Interviewer: The surface our antibody Fv covers is a patch of helices and neighbouring strands on a KH domain-containing protein from Spiroplasma.

The target is: MYVTLLERLIEPILLDKICEVEIRELVEKNHYDLILMVPKSLISVLIGKKGNTIRALSTIIESKAYLENNTIKLVINEF

The starting design is: VH: QVQLVQSGAEVKKPGASVKVSCKAFGYKSDRYKLHWVRQAPGQGLEWVGWIRMKYGNTNYAQKFQGRVTMTRDTSISTAYMELSRLRSDDTAVYYCARESPSSYEIDIWGQGTMVTVSS VL: DIQMTQSPSSVSASVGDRVTIACRASESINTWLNWYQQRPGKAPQLLIYAASQLQSGVPSRFSGSGSGTDFTLTINSLQPEDFATYYCQQYNSFRMTFGGGTKLEIK

A model of the two together, with the target as the first chain:
């Protein structure tokens, strides 16, 4: 389950603000869409400078999916 | 197999409070939302609120703001809903229900707890 | 809060019929909509999540469709066990809401 992994990765970044986000997962066969729903004020924190934070999160999650013979796409959406 | 088991039926007088418990079995993670939903006799489902079991934060339906408190004890996998200043139209079956951590659907329901408020 | 309007409030049908139940949201909820079945005296049970995704163990005669504000639940070839009340529920916001329910009765 990739929701738990993403939650564990962003928890130390967001600290108390973890309560303001939601993670949703859609699955079709072995393809996963992992959707991080955030308030406007947290978007820049999770994207990071030049997208560095979201890219790092995606790399880790995609690596785990690859080892499990799955594909995954991480998307940040505003509420 | 995952189950939610609720505390037994309650009979209360108007103005009192009630506290309903919901214990999870067969599920080790605390990374989920637990919802409370009520249903008055012959009526539809009404969402009361949720608690995130891991963090303890809550969100309540507007009509219950100031009267409902949801808490949990993760060491015994148990959630609680307390409703205060009871009135006769609070008479209902109160369900707890787990929101799936992977697909955000409410997939596991407790058996329900009848709360009767009568003078 | 997002209001959910179900129609009709009740429907009478015979075994073998095709039944369609509608649900409308007061604002766009994308596809974040569930359908539940509740038999008398029982807790609700999930049928469909994300508007169209069939929950494991649910018969294929159930289907859901829609996005945005307008959603439908369809039951093909109605069976005796399908006589129950059906609820839609949005989870687009952190405050969830149910529709008023549709009671499906045997004719």
């Amino acid at each position: 389950m990739y929701v738990t992994l993403l939650e564990r990765l962003i928890e130390p970044i967001l600290l108390d603000k973890i309560c303001e986000v939601e993670i949703r997962e859609l699955v079709e066969k072995n393809h996963y869409d992992l959707i991080l729903m955030v308030p406007k004020s947290l978007i820049s924190v999770l994207i990071g400078k030049k997208g560095n934070t979201i890219r790092a999160l995606s790399t880790i999650i995609e690596s785990k999916a690859y080892l499990e013979n799955n594909t995954i796409k991480l998307v940040i959406n505003e509420f | 197999q995952v189950q939610l088991v609720q505390s037994g039926a309650e009979v209360k007088k108007p103005g009192a409070s009630v506290k309903v418990s919901c214990k999870a079995f067969g599920y080790k993670s605390d990374r989920y939302k637990l919802h409370w939903v009520r249903q008055a006799p012959g009526q539809g489902l009404e969402w009361v609120g949720w608690i995130r079991m891991k963090y303890g934060n809550t969100n309540y339906a507007q009509k219950f703001q100031g009267r409902v408190t949801m808490t949990r004890d993760t060491s015994i996998s148990t959630a609680y809903m307390e409703l205060s200043r009871l009135r006769s139209d609070d008479t209902a079956v109160y369900y707890c229900a787990r929101e799936s951590p992977s697909s955000y659907e409410i997939d596991i329901w407790g058996q329900g707890t009848m709360v009767t408020v009568s003078s | 809060d997002i209001q959910m309007t179900q129609s009709p409030s009740s429907v009478s049908a015979s075994v073998g019929d095709r039944v369609t139940i509608a649900c409308r949201a007061s604002e766009s909820i994308n596809t974040w909509l569930n359908w539940y079945q509740q038999r008398p005296g029982k807790a609700p049970q999930l049928l469909i999540y994300a508007a169209s995704q069939l929950q494991s163990g649910v018969p294929s005669r159930f289907s859901g469709s829609g996005s945005g504000t307008d959603f439908t639940l369809t039951i093909n070839s109605l069976q005796p066990e399908d006589f129950a009340t059906y609820y839609c529920q949005q989870y687009n916001s952190f405050r969830m809401t149910f529709g008023g329910g549709t009671k499906l009765e045997i004719k």

How do they meet?

Designer: The structures and binding effects here are all computed, not measured. The heavy chain faces the target's acidic Glu7, Glu11 and Glu22, while the light chain covers Arg24, Leu26, Ile35 and Phe79. Numbering is sequential along each chain, and residues without a heavy-chain or light-chain label are the target's.

Interviewer: True or false: aspartate in place of light-chain Phe94 boosts affinity.

Designer: False; predicted affinity falls sharply. The phenylalanine, in CDR-L3, rests against Phe79. The mutant cannot be placed reliably, so lost aromatic packing is only a plausible cause.

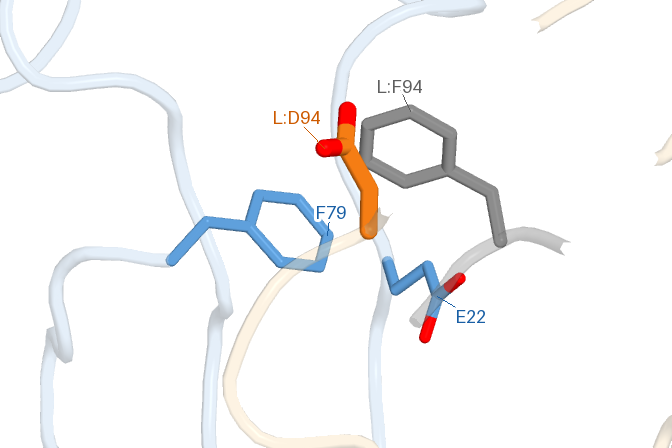
Aspartate in place of light-chain Phe94, near Glu22 and Phe79, with the old side chain gray, the new one orange and target residues blue. Throughout, dashed lines are the polar contacts of just the one model drawn; only those that persist from model to model count as bonds in the text.

Interviewer: What happens with arginine in place of heavy-chain Lys54?

Designer: Predicted binding improves, making this the best design so far. The CDR-H2 lysine only grazes Glu11, whereas arginine forms a salt bridge with it, probably helped by its longer reach.

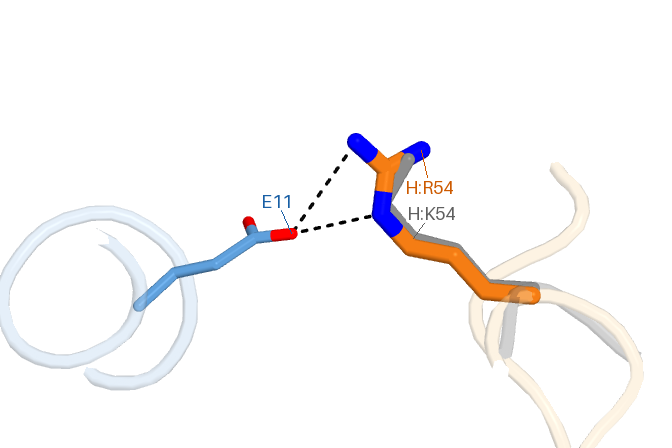
Arginine in place of heavy-chain Lys54, beside Glu11.

Interviewer: Any penalty from valine in place of light-chain Tyr91, with tyrosine in place of light-chain Phe94?

Designer: Yes, a predicted penalty. Valine keeps the backbone hydrogen bond to Arg24 but loses the ring's packing there. The new tyrosine shifts from Glu22 to Glu20, bonding to its backbone. Uncovering Arg24 may be the cost, but the mutations come together.

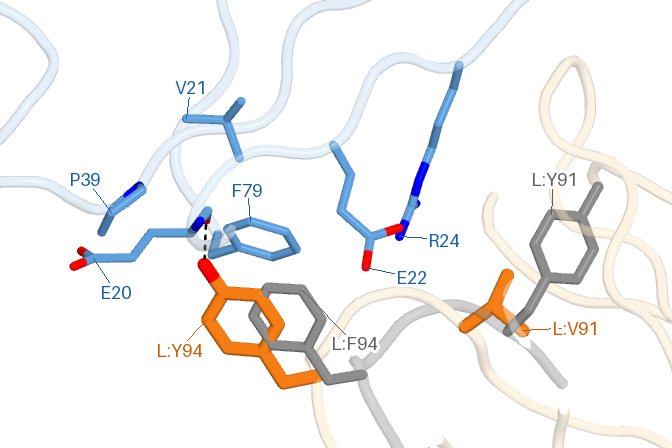
Valine and tyrosine in place of light-chain Tyr91 and Phe94, near Glu20, Arg24 and Phe79.

Interviewer: How do glutamine in place of heavy-chain Ser103 and alanine in place of heavy-chain Tyr104 alter the interaction?

Designer: The modelled interaction is enhanced, and both carry forward. In the best design so far, the old CDR-H3 residues merely brush Glu25, and neither replacement holds a steady contact. The contacts don't explain this gain.

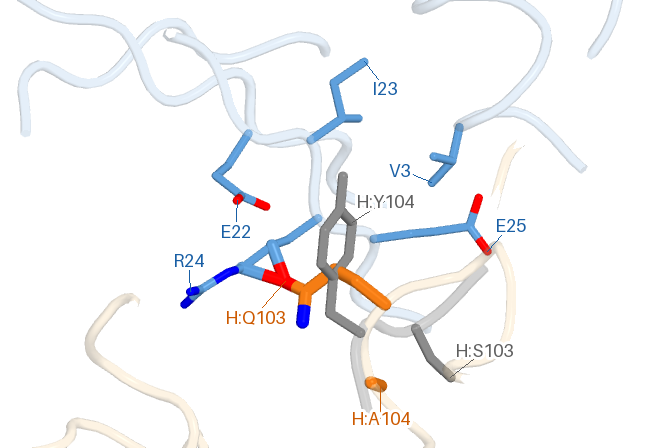
Glutamine and alanine in place of heavy-chain Ser103 and Tyr104, near Ile23, Arg24 and Glu25.

Interviewer: True or false: phenylalanine in place of heavy-chain Tyr55, with tryptophan in place of heavy-chain Pro101, raises affinity.

Designer: False; computed affinity drops steeply. The tyrosine lies against Glu7, Glu11, Ile18 and Cys19, while phenylalanine keeps only Ile18, and heavy-chain Arg52 loses its bond to the Ile18 backbone. Tryptophan meets Met1 as proline does. Either the missing hydroxyl or a reshaped CDR-H3 could be responsible.

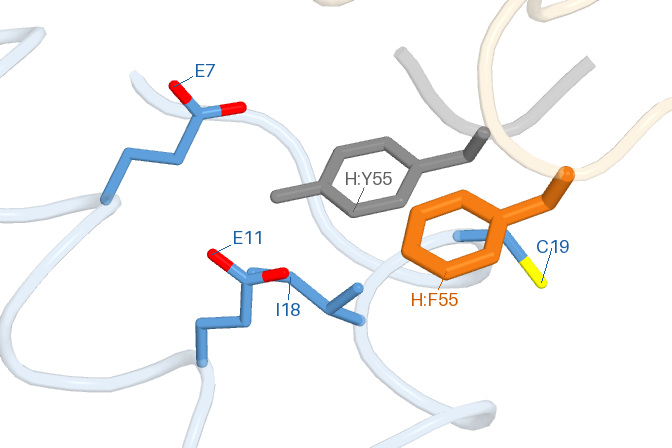
Phenylalanine in place of heavy-chain Tyr55, near Glu7, Glu11, Ile18 and Cys19.

Interviewer: What happens with glutamine in place of light-chain Trp32 and histidine in place of light-chain Phe94?

Designer: Binding is predicted to weaken. The CDR-L1 tryptophan spans Arg24, Leu26 and Ile35; glutamine retains Leu26 and bonds to the Glu25 backbone. Histidine gains hydrogen bonds to Glu22 and Arg24 but leaves Phe79. The new polar bonds apparently don't repay the lost packing.

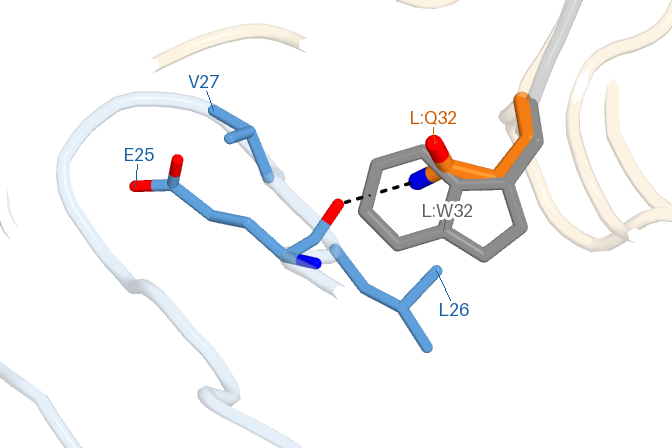
Glutamine in place of light-chain Trp32, near Glu25, Leu26 and Val27, with the old binder laid onto the new pose.

Interviewer: Any penalty from arginine in place of light-chain Gln53 and glycine in place of light-chain Ser93?

Designer: None; it's a predicted bonus, and both are kept. The old residues hardly reach the target. Arginine, in CDR-L2, lies along Leu26 and bonds to the Val27 backbone, while glycine's backbone bonds to Arg24, perhaps through added flexibility. Either or both could supply the gain.

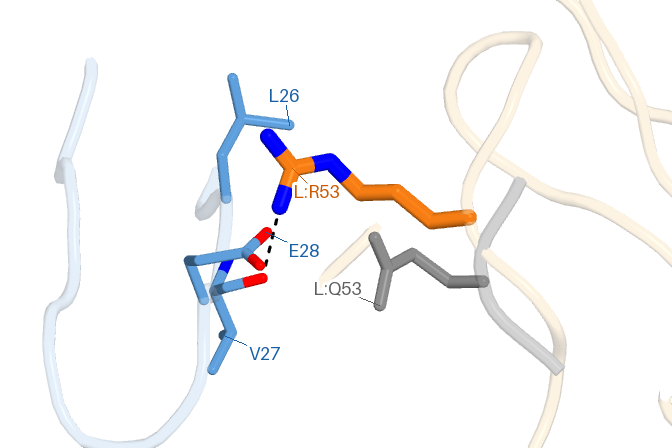
Arginine in place of light-chain Gln53, near Leu26, Val27 and Glu28.

Interviewer: State how tyrosine in place of heavy-chain Glu99 and isoleucine in place of heavy-chain Pro101 alter the interaction.

Designer: They leave it about the same in the prediction, so neither is kept. Tyrosine removes a negative charge near Glu22 but finds no lasting contact, and isoleucine trades Met1 for Val3. Any relief of repulsion seems small or offset.

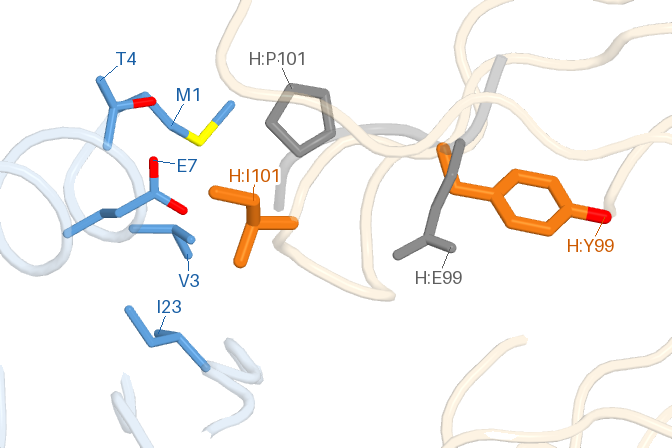
Tyrosine and isoleucine in place of heavy-chain Glu99 and Pro101, near Met1 and Val3.

Interviewer: True or false: tyrosine in place of heavy-chain Glu99 boosts affinity when paired with glutamine in place of light-chain Asn92.

Designer: False; expected affinity goes down. Tyrosine now hydrogen-bonds to Glu22, and glutamine makes only glancing contacts. Despite new backbone bonds from CDR-H3 to Glu25, heavy-chain Arg31 loses its salt bridges to Glu7 and Glu11, which may matter more.

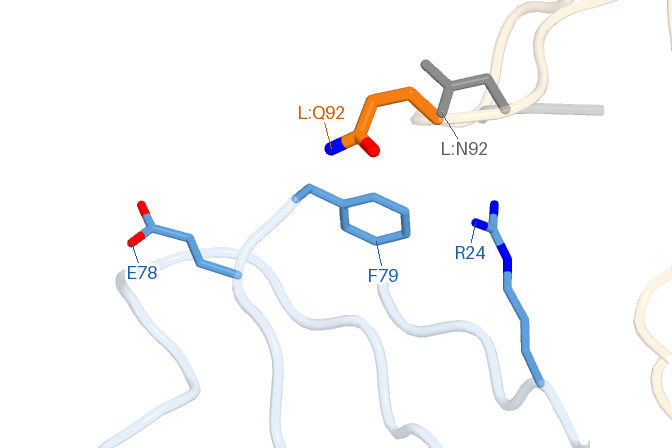
Glutamine in place of light-chain Asn92, near Arg24, Glu78 and Phe79.

Interviewer: What if we go with threonine in place of light-chain Tyr91 and tyrosine in place of light-chain Phe94?

Designer: Modelled binding gets weaker. Like valine, threonine keeps the backbone bond to Arg24 without the packing, and light-chain Gly93 loses its own bond there. The new tyrosine again reaches the Glu20 backbone. A short, branched side chain may cover Arg24 too poorly.

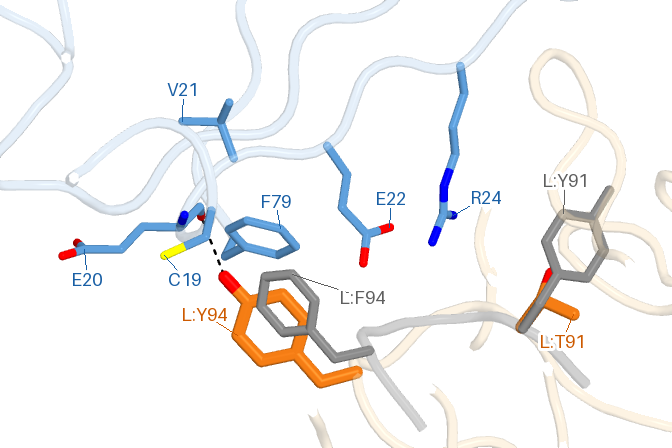
Threonine and tyrosine in place of light-chain Tyr91 and Phe94, near Glu20, Arg24 and Phe79.

Interviewer: Any penalty from arginine in place of heavy-chain Tyr55 and glutamine in place of light-chain Gly93?

Designer: Yes, a computed penalty. Arginine makes a salt bridge with Glu11 but gives up the ring's packing against Glu7 and Glu11. Glutamine loses glycine's backbone bond to Arg24. A matching charge seems insufficient to cover those losses.

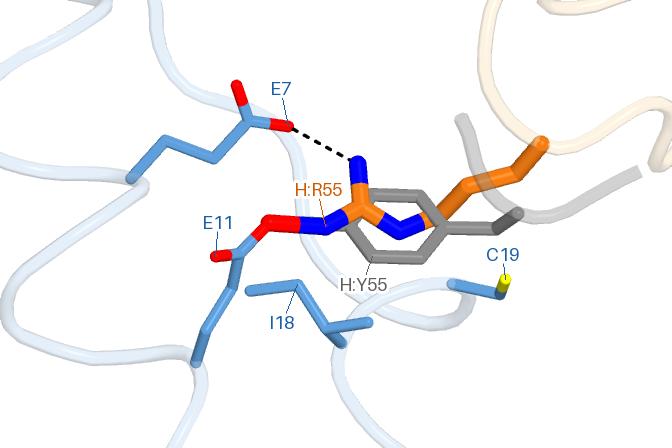
Arginine in place of heavy-chain Tyr55, near Glu7, Glu11, Ile18 and Cys19.

Interviewer: How do glutamine in place of light-chain Asn92 and tyrosine in place of light-chain Phe94 alter the interaction?

Designer: The predicted interaction is essentially unaltered, and neither carries forward. Glutamine gains a backbone bond to Arg24 as light-chain Gly93 loses one, and tyrosine still meets Glu20 and Phe79. Tyrosine looks tolerable here, which hints that replacing light-chain Tyr91 is the trouble in those earlier paired trials.

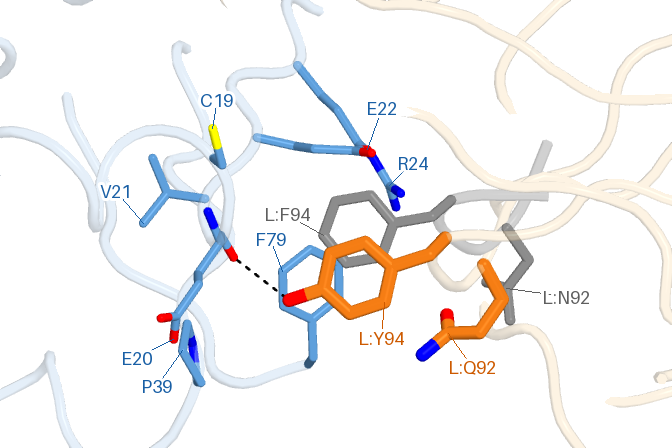
Glutamine and tyrosine in place of light-chain Asn92 and Phe94, near Glu20, Arg24 and Phe79.

Interviewer: True or false: tryptophan in place of heavy-chain Arg52, with glycine in place of light-chain Arg53, lifts affinity.

Designer: False; predicted affinity declines. Heavy-chain Arg52 forms a salt bridge with Glu22 and bonds to the backbones of Ile18 and Val21, whereas tryptophan just leans on Ile18 and Cys19. Glycine gives up Leu26 and Val27. Both losses could contribute.

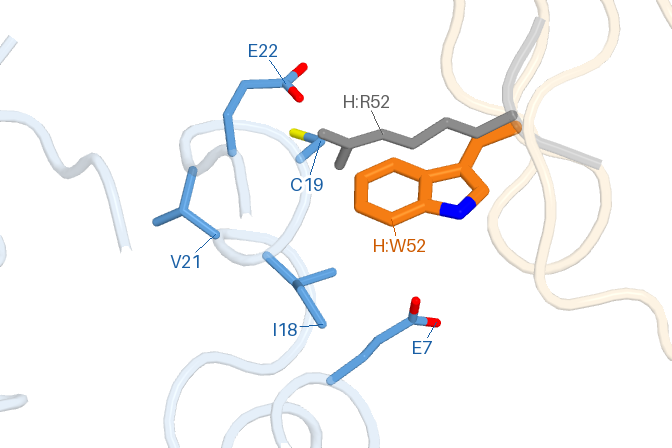
Tryptophan in place of heavy-chain Arg52, near Ile18, Cys19, Val21 and Glu22.

Interviewer: What happens with glutamate in place of heavy-chain Arg31 and tryptophan in place of heavy-chain Pro101?

Designer: Computed binding gets much weaker. Glutamate, in CDR-H1, pairs with Arg8 but forfeits the salt bridges to Glu7 and Glu11, while tryptophan stays on Met1. An acid probably suits this acidic helix poorly, though the same tryptophan appears in another steep decline and may share the blame.

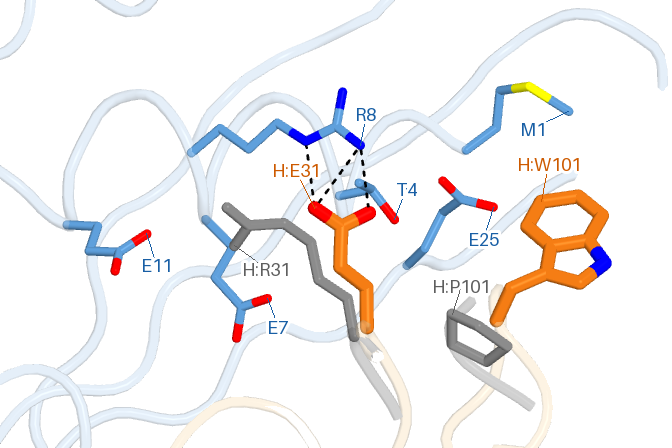
Glutamate and tryptophan in place of heavy-chain Arg31 and Pro101, near Met1, Glu7, Arg8 and Glu11.

Interviewer: Any penalty from tyrosine in place of light-chain Trp32?

Designer: Yes, a large predicted one. Tryptophan's spread over Arg24, Leu26 and Ile35 shrinks to a faint touch on Ile35, and light-chain Arg53 slips off Leu26. Being aromatic is apparently not enough to fit this patch.

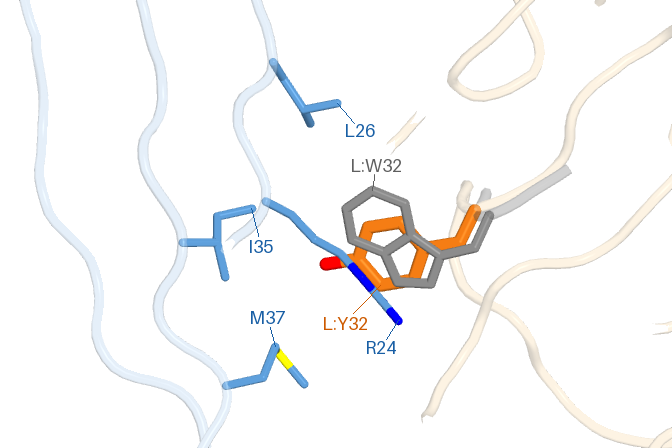
Tyrosine in place of light-chain Trp32, near Arg24, Leu26, Ile35 and Met37.

Interviewer: State how valine in place of heavy-chain Arg52 and asparagine in place of heavy-chain Gln103 alter the interaction.

Designer: The modelled interaction is greatly diminished. Valine holds none of arginine's bonds to Ile18, Val21 and Glu22, while asparagine, like glutamine, only skims the target. Losing the arginine is the likelier cause, although this trial doesn't isolate it.

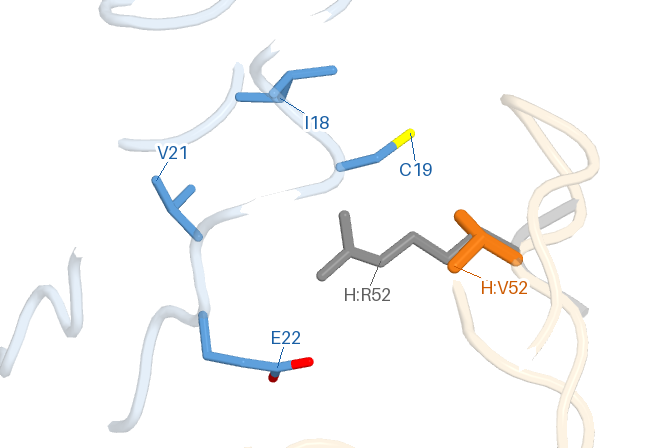
Valine in place of heavy-chain Arg52, near Ile18, Cys19, Val21 and Glu22.

Interviewer: True or false: leucine in place of light-chain Trp32 boosts affinity.

Designer: False; expected affinity goes down. Leucine keeps Arg24 and Leu26 but misses Ile35. Glutamine, tyrosine and leucine each cover at most part of the patch, suggesting that tryptophan's broad double ring is what fits.

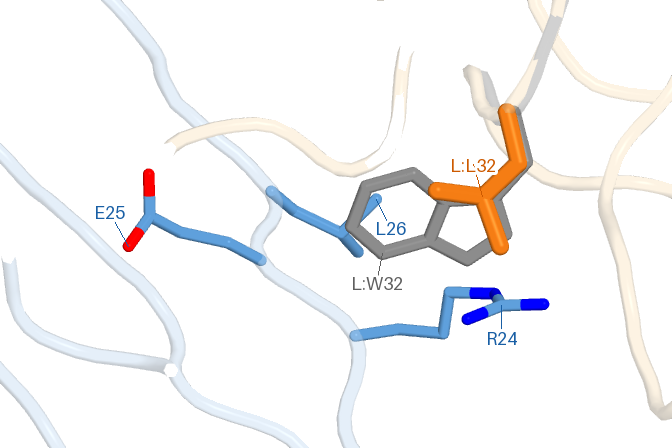
Leucine in place of light-chain Trp32, near Arg24, Glu25 and Leu26, with the old binder laid onto the new pose.

Interviewer: Which design is best overall?

Designer: The one carrying heavy-chain Arg54, Gln103 and Ala104 with light-chain Arg53 and Gly93. It is predicted to bind far better than the start, with moderate confidence in the modelled interface.

Its sequence is: VH: QVQLVQSGAEVKKPGASVKVSCKAFGYKSDRYKLHWVRQAPGQGLEWVGWIRMRYGNTNYAQKFQGRVTMTRDTSISTAYMELSRLRSDDTAVYYCARESPSQAEIDIWGQGTMVTVSS VL: DIQMTQSPSSVSASVGDRVTIACRASESINTWLNWYQQRPGKAPQLLIYAASRLQSGVPSRFSGSGSGTDFTLTINSLQPEDFATYYCQQYNGFRMTFGGGTKLEIK

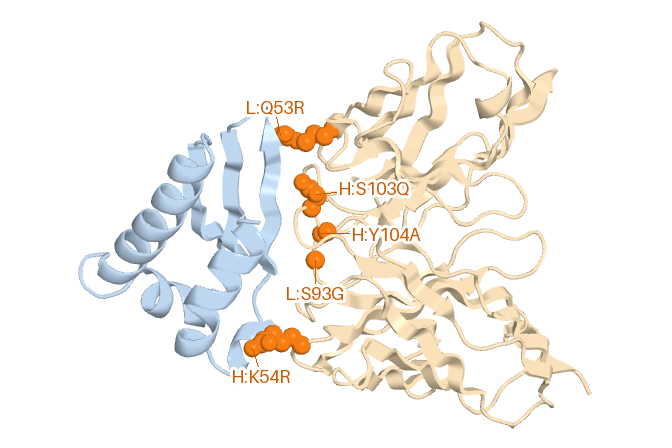
The whole final complex, with the target pale blue, the binder pale orange and side chains that differ from the start as orange spheres.

Interviewer: So what does this target want from a binder?

Designer: On the acidic side, the predictions favor positive charge and hydrogen-bond donors: heavy-chain Arg31 facing Glu7 and Glu11, heavy-chain Arg54 reaching Glu11, and heavy-chain Arg52 holding Glu22 and nearby backbone, with heavy-chain Tyr55 packed alongside.

Over the strands they favor broad rings, most clearly light-chain Trp32, and probably light-chain Tyr91 against Arg24. Light-chain position 94 suits phenylalanine, or apparently tyrosine, next to Phe79. Light-chain Arg53 and Gly93 are favored as a pair, adding hydrogen bonds to Val27 and Arg24.

They disfavor smaller side chains at light-chain position 32 and aspartate at light-chain position 94. With less certainty, because the mutations come in pairs, they also argue against replacing heavy-chain Arg31, Arg52 or Tyr55, putting tryptophan at heavy-chain position 101, or giving up broad packing for a new polar contact.